Our target was a DUF4351 domain-containing protein from Cyanobacteriota, or possibly a single domain of it. The site was almost entirely helical, with a hydrophobic patch set among basic and acidic side chains.

Target sequence: MEQGIEQGIEQGIEQGIEQGRQEGKIQGQIELILRQLERRLGTISPDIQTRIRQLSSEQLENLGDTMIEFRTASDLIGWLENQPLI

We began from a 70-residue minibinder with this sequence: GFEEEMEEAKEILLKQYPGKADLVNLALDFKIEQFDFLIHGNPDADDDDIERFAKRFYFFLRRFVRFLNQ

A model of the two together, with the target as the first chain:
Amino acid sequence: MEQGIEQGIEQGIEQGIEQGRQEGKIQGQIELILRQLERRLGTISPDIQTRIRQLSSEQLENLGDTMIEFRTASDLIGWLENQPLI
Amino acid sequence: GFEEEMEEAKEILLKQYPGKADLVNLALDFKIEQFDFLIHGNPDADDDDIERFAKRFYFFLRRFVRFLNQ
């Protein structure tokens, strides 16, 4: 019983460390994408920034591949509206 | 390595599309920055991560060339 609790705590710590690494990876991708969107489209509204921060890693990669083709903020909004929620 | 391949692709596109250099620089510099973040911002990155990025980059290039030809 006591050793099973210690193993569960160790697994929880290891899982927490890995989740932190993945969250940092995602946050870095978000910041790169937001800077590029600002360069391409200008100021992005806080509501749209919030939506982008909610995208999965795969959706962020797809946005990064597509966003050079956006000519206006409406193109970005339309793209975001077509993304499945996770 | 792969960063050098992306720089070569950028130089080829700049020569092929001299009237669209701003778009080519903007798009390719971003891709190079994404790759740099993959390698230096993620200490656990491995060859599978690089291969996945490379596949996405090649598909991106085909789409981007079609976009540039519009």

Every structure and binding outcome you will meet here came from computation, and none was measured.

On the target, Leu32, Ile33, Met67 and Ile68 formed the hydrophobic patch, alongside Gln36 and Gly64. Lys25, Arg35 and Arg39 supplied positive charge, and Glu61, Asp65 and Glu69 negative charge. The binder laid its second helix across the patch, while its third helix faced the acidic residues. A script chose the substitutions, making each on the running best, which at first was the starting design.

## Trial 1: Glu33→Asp

There was reason to expect that Glu33→Asp would make binding to the target far weaker. In the binder's second helix, Glu33 had rested against target Leu32 and formed a salt bridge with Arg35. With aspartate, no reliable pose emerged. The charge was unchanged, so the likely trouble was aspartate's shorter reach or its lower preference for helices.

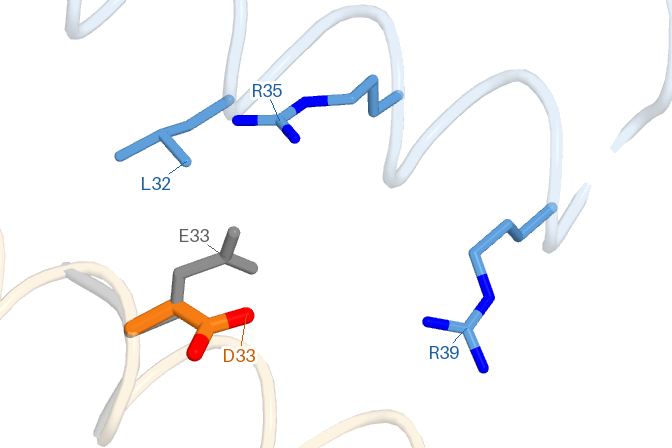
Glu33→Asp near target Leu32, Arg35 and Arg39, with the old side chain in gray, the new one in orange and the target's residues in blue. Only one of the repeated predictions is pictured each time, with dashes for its possible hydrogen bonds; the text goes by what most predictions agree on, which may be fewer bonds.

## Trial 2: Gln34→Leu

Relative to the running best, Gln34→Leu gave a better predicted binder. Next door in the same helix, glutamine had only grazed target Leu32 and Gly64, and leucine only grazed Gln29 and Leu32. Elsewhere, binder Leu38 settled against target Lys25 and Gln29, and binder Arg56 gained a salt bridge with Glu61, although binder Asn42 left Lys25. The benefit may therefore have been indirect. We carried Leu34 forward.

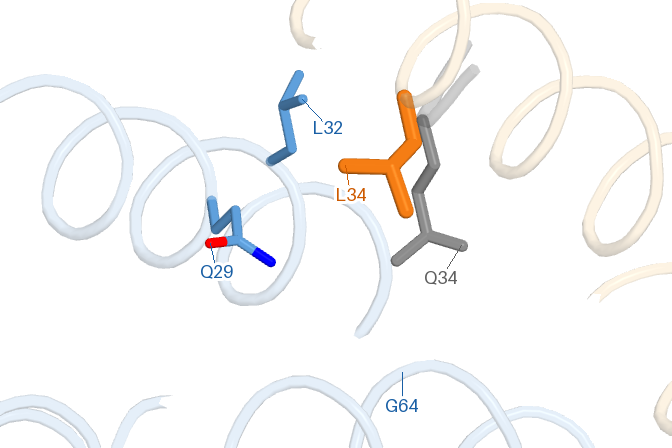
Gln34→Leu with target Gln29, Leu32 and Gly64.

## Trial 3: Ala54→Arg

Predicted binding after Ala54→Arg was better than that of the running best. Neither residue at this third-helix position kept any steady contact with the target, and binder Arg56 actually lost its salt bridge to target Glu61. The contacts did not explain the gain. Arg54 joined Leu34 in the running best.

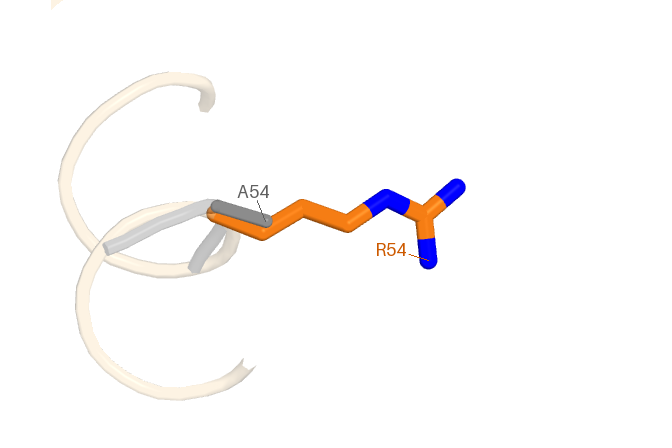
Ala54→Arg, with no target residue close enough to be drawn.

## Trial 4: Leu34→Gln

Swapping in Leu34→Gln was expected to leave us with a weaker binder. Both side chains merely brushed target Gln29 and Leu32, but with glutamine, binder Phe60 lost its packing against target Ile68. As in trial 2, leucine seemed to help through the fit of other residues. Leu34 stayed.

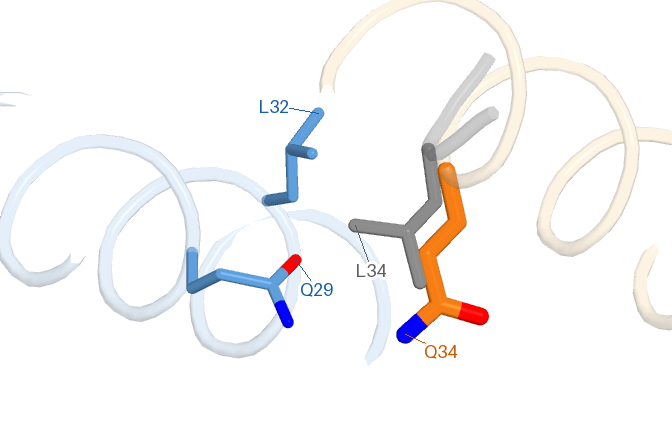
Leu34→Gln beside target Gln29 and Leu32.

## Trial 5: Glu33→Pro/Phe67→Asn

We had reason to expect far weaker binding from Glu33→Pro/Phe67→Asn. Binder Glu33 had engaged target Leu32 and Arg35, and Phe67, in the third helix, had leaned on target Glu69. The variant could not be placed with confidence. Proline disrupts helices and asparagine offers less packing surface than phenylalanine, so either could have been responsible, and we kept neither.

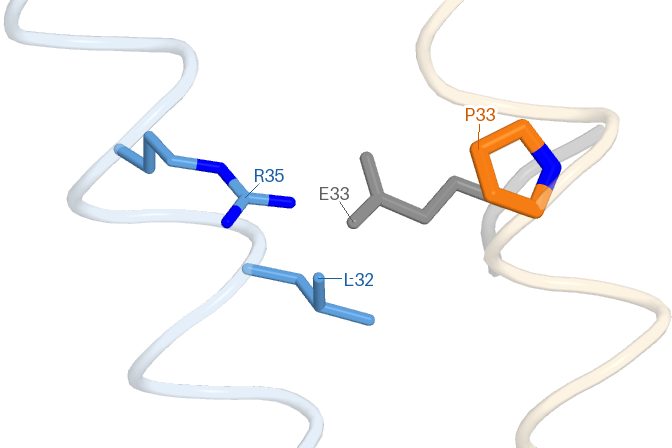
Glu33→Pro near target Leu32 and Arg35, with the variant laid onto the earlier design's pose.

## Trial 6: Phe30→Ile/Leu34→Gln

Compared with the running best, Phe30→Ile/Leu34→Gln made a better binder in the prediction. Phe30, in the middle of the second helix, had spread over target Leu32, Ile33, Gln36, Gly64 and Met67. The smaller isoleucine packed against just Gln36 and Met67, and its backbone hydrogen-bonded to Gln36.

Now look at position 34. Where leucine had hardly reached the target, glutamine hydrogen-bonded to Gln36 and to the backbone of Gly64, against which it also packed. Binder Glu33 gave up Leu32 and Arg35 and bonded to Gln36 as well.

Leu34→Gln alone had fared worse in trial 4, so the inference was that removing the ring made room for these polar contacts. We carried both substitutions forward, along with Arg54.

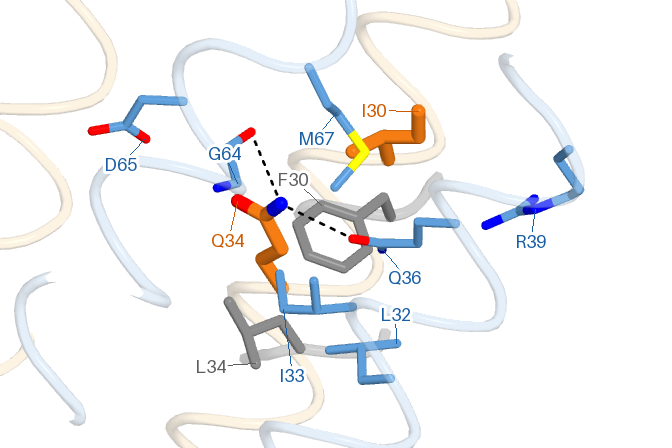
Phe30→Ile/Leu34→Gln among target Leu32, Ile33, Gln36, Gly64 and Met67.

## Trial 7: Gln34→Glu

Modelled binding after Gln34→Glu was far worse than that of the running best. Glutamate has nearly the same shape as glutamine, but lacks the amide group that can donate a hydrogen bond to a backbone carbonyl. The bonds to target Gln36 and Gly64 disappeared, and a negative charge now sat close to target Glu61 and Asp65. Lost bonding and repulsion probably both contributed, and Gln34 remained.

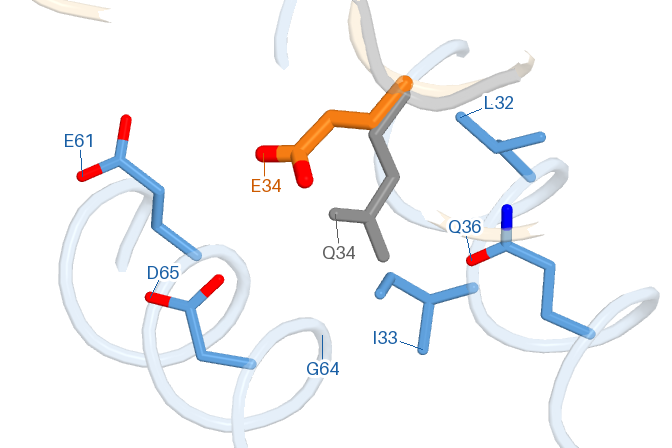
Gln34→Glu near target Gln36, Glu61, Gly64 and Asp65.

## Trial 8: Arg63→Asn

Swapping in Arg63→Asn was predicted to leave the binder about equally good. From the third helix, arginine had made a salt bridge with target Glu69, which asparagine scarcely reached. That bridge apparently added little, as is common for charge pairs open to water. With nothing gained, we kept Arg63.

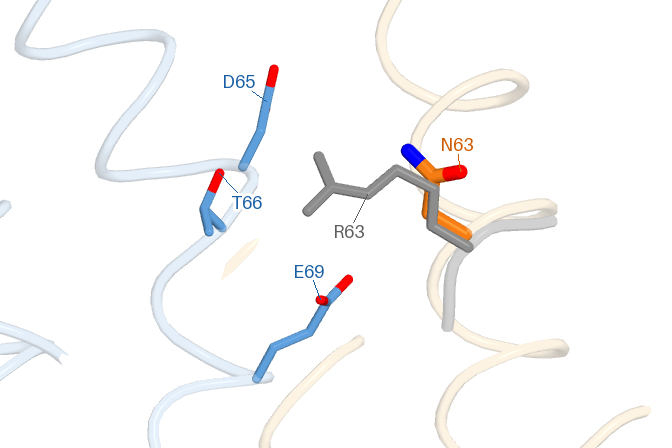
Arg63→Asn with target Asp65, Thr66 and Glu69.

## Trial 9: Ala45→Val

There was reason to expect that Ala45→Val would make binding neither stronger nor weaker. This position lay in the loop between the binder's second and third helices, where neither side chain had lasting contact with the target. The extra bulk presumably had nothing to press against, and Ala45 stayed.

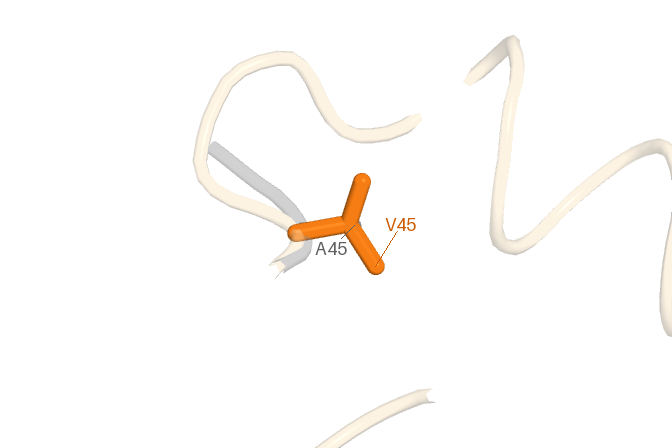
Ala45→Val, with no target residue near enough to show.

## Trial 10: Ala9→Gln/Ile30→Phe

Relative to the running best, Ala9→Gln/Ile30→Phe gave a poorer predicted binder. Position 9, in the first helix, had no steady target contact before or after. Phe30 regained its broad footprint on the hydrophobic patch, but binder Glu33 and Gln34 lost their hydrogen bonds to target Gln36, and Gln34 lost its bond to Gly64 too. That pointed toward the ring, although Ala9→Gln was never tested alone. Neither was kept.

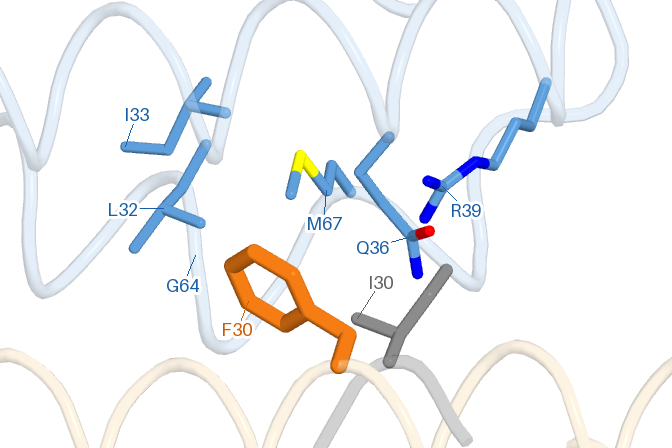
Ile30→Phe among target Leu32, Ile33, Gln36, Gly64 and Met67.

## Trial 11: Arg63→Asp

Computed binding after Arg63→Asp was roughly on par with that of the running best. The salt bridge to target Glu69 gave way to a glancing contact. Even reversing the charge made little difference, perhaps because the short aspartate stayed mostly clear of that glutamate. We left Arg63 in place.

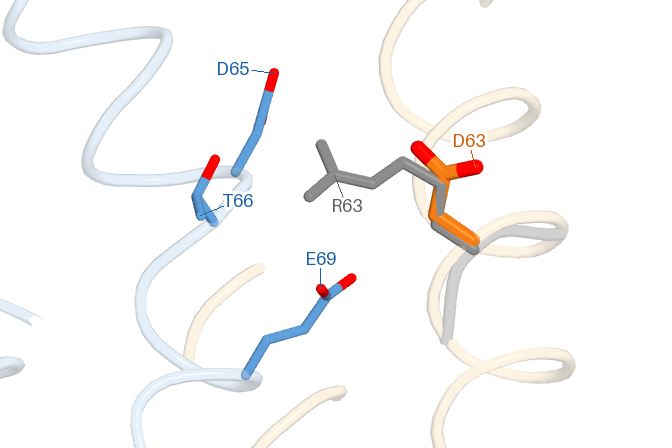
Arg63→Asp beside target Asp65, Thr66 and Glu69.

## Trial 12: Ile30→Pro

Swapping in Ile30→Pro was expected to leave a far weaker binder. Isoleucine had packed against target Gln36 and Met67 and made a backbone hydrogen bond to Gln36, whereas proline yielded no dependable pose. Proline cannot donate the backbone hydrogen bond a helix needs, so it probably distorted the helix at the center of the interface. Ile30 stayed.

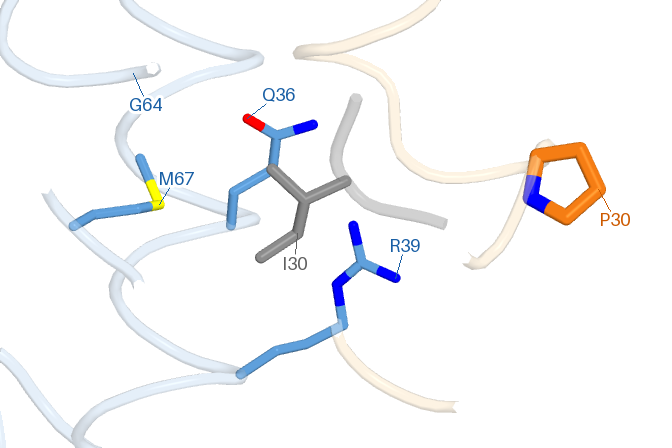
Ile30→Pro near target Gln36, Gly64 and Met67, with the variant laid onto the earlier design's pose.

## Trial 13: Ile30→Phe/Ala45→Val

We had reason to expect that Ile30→Phe/Ala45→Val would weaken binding greatly. Val45 again had no steady contact. Phe30 again covered more of the target than isoleucine had, while binder Glu33 and Gln34 lost the same hydrogen bonds as in trial 10. Since Ala45→Val alone had changed little, the ring was the likelier cause, though the contacts did not explain why this drop was larger. Both were set aside.

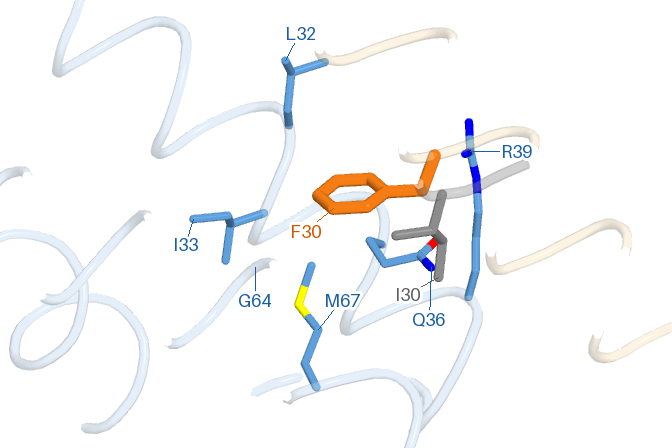
Ile30→Phe against target Leu32, Ile33, Gln36, Gly64 and Met67.

## Trial 14: Ile30→Ser

Next to the running best, Ile30→Ser made a poorer binder in the model. Serine preserved the backbone hydrogen bond and the packing with target Gln36, but lost the contact with Met67. Making room was apparently not enough, and the position also needed some hydrophobic bulk. We retained Ile30.

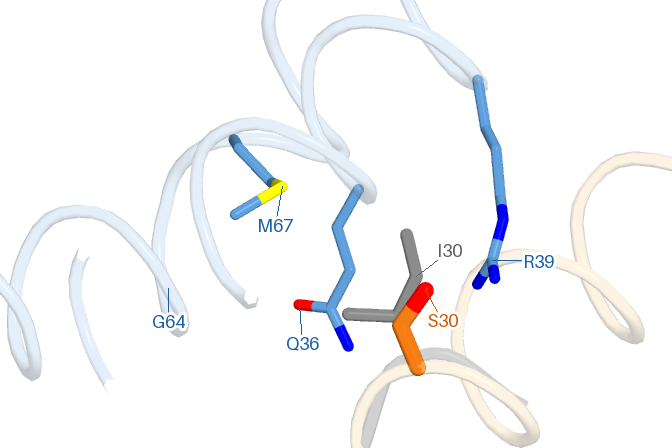
Ile30→Ser with target Gln36, Arg39, Gly64 and Met67.

## Trial 15: Lys31→Glu/Phe37→Leu

Predicted binding after Lys31→Glu/Phe37→Leu was far worse than that of the running best. In the second helix, Lys31 had formed a salt bridge with target Asp65, and Phe37 had covered target Gly28, Gln29 and Leu32. No trustworthy pose was found for the variant. Glutamate could have repelled Asp65, and leucine could have covered that shallow surface less well. We could not separate the two effects, and kept neither change.

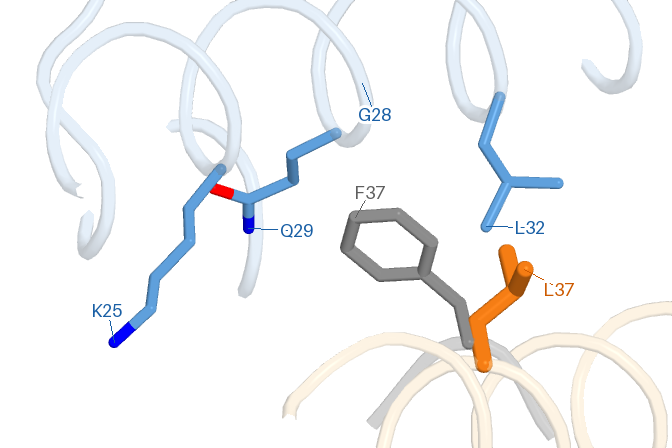
Phe37→Leu near target Lys25, Gly28, Gln29 and Leu32, with the variant laid onto the earlier design's pose.

## Trial 16: Asn42→Thr

Swapping in Asn42→Thr was predicted to leave a roughly equivalent binder. In the binder's loop, asparagine had both packed against target Lys25 and hydrogen-bonded to it. Threonine kept only the packing, which suggested that this peripheral hydrogen bond was worth little. Asn42 remained.

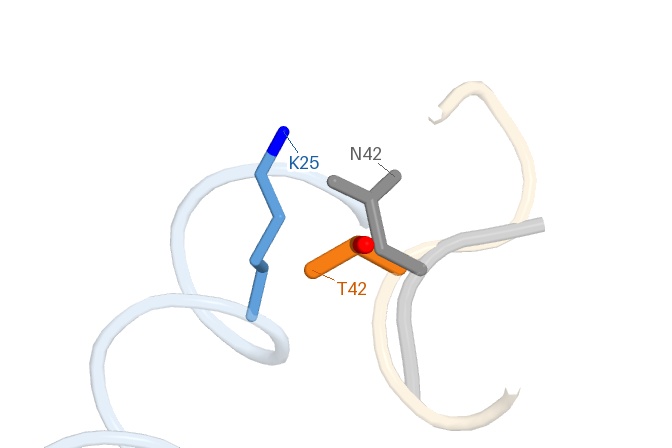
Asn42→Thr beside target Lys25.

## Trial 17: Asp44→Asn

There was reason to expect little change in binding from Asp44→Asn. In the same loop, aspartate had made a salt bridge with target Arg21 while sitting near the like-charged Glu18. Asparagine only skimmed Arg21. Removing an attraction and a repulsion together may have roughly cancelled out, and we kept Asp44.

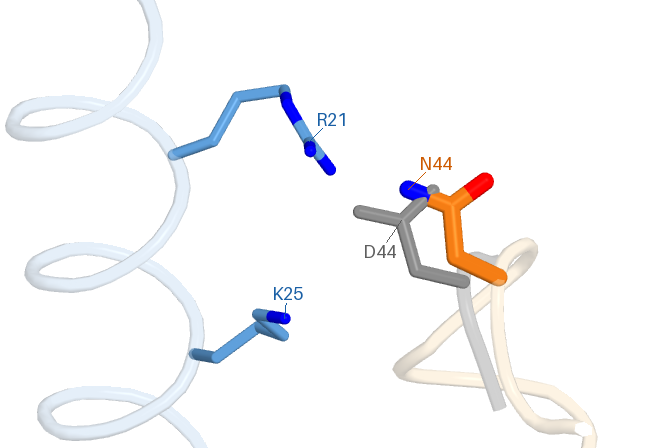
Asp44→Asn with target Arg21 and Lys25.

## Trial 18: Glu33→Val

Relative to the running best, Glu33→Val gave a far poorer predicted binder. By now, binder Glu33 was hydrogen-bonding to target Gln36 and forming a salt bridge with Arg39. Valine can do neither, and the variant had no convincing pose. Together with the aspartate result, this suggested a need for a long, helix-friendly acidic side chain, so Glu33 stayed.

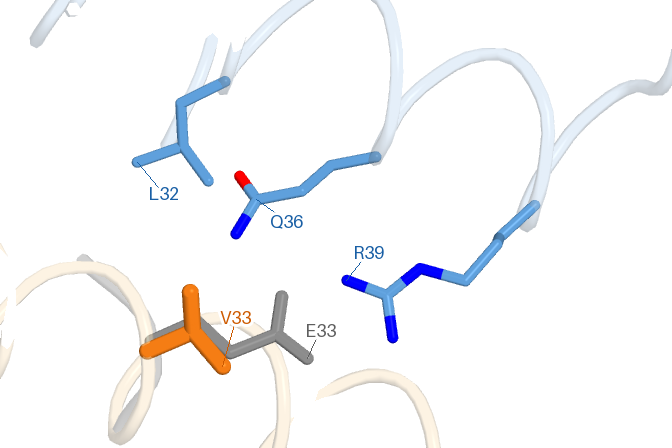
Glu33→Val near target Leu32, Gln36 and Arg39, with the variant laid onto the earlier design's pose.

## The overall best design

The overall best was the design from trial 6: GFEEEMEEAKEILLKQYPGKADLVNLALDIKIEQFDFLIHGNPDADDDDIERFRKRFYFFLRRFVRFLNQ

It differed from the start only by Phe30→Ile/Ala54→Arg, since position 34 had returned to glutamine. Its predicted binding was far better than the starting design's, and its interface was modelled with confidence.

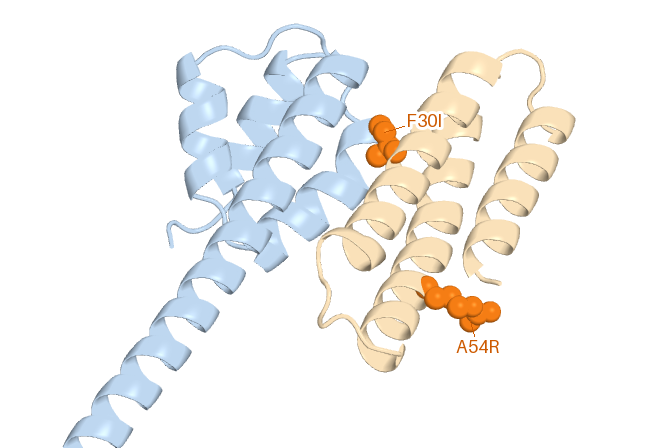
The whole final complex, with the target in pale blue, the binder in pale orange and the side chains that differ from the start as orange spheres.

So what did this target want? The predictions favored an interface centered on the binder's second helix. Position 30 did best with a medium-sized hydrophobic side chain, isoleucine, which reached target Met67 and apparently left room for its neighbors. Alongside it, they favored a neutral glutamine at 34, bonded to target Gln36 and the Gly64 backbone, and a glutamate at 33, reaching Gln36 and Arg39.

Binder Lys31 opposite target Asp65 and binder Phe37 over Gly28 looked worth preserving, though they were only changed together. Binder Leu23, Leu26, Ala27, Phe60 and Phe64 surrounded target Ile68, but were never varied. Arg54 was favored for reasons the contacts did not reveal, while positions 42, 44, 45 and 63 tolerated the changes tried.

The predictions argued against proline in the second helix, aspartate or valine at 33, and a negative charge at 34. At position 30 they disfavored both the small serine and the large phenylalanine, even though that ring touched more of the target than isoleucine did.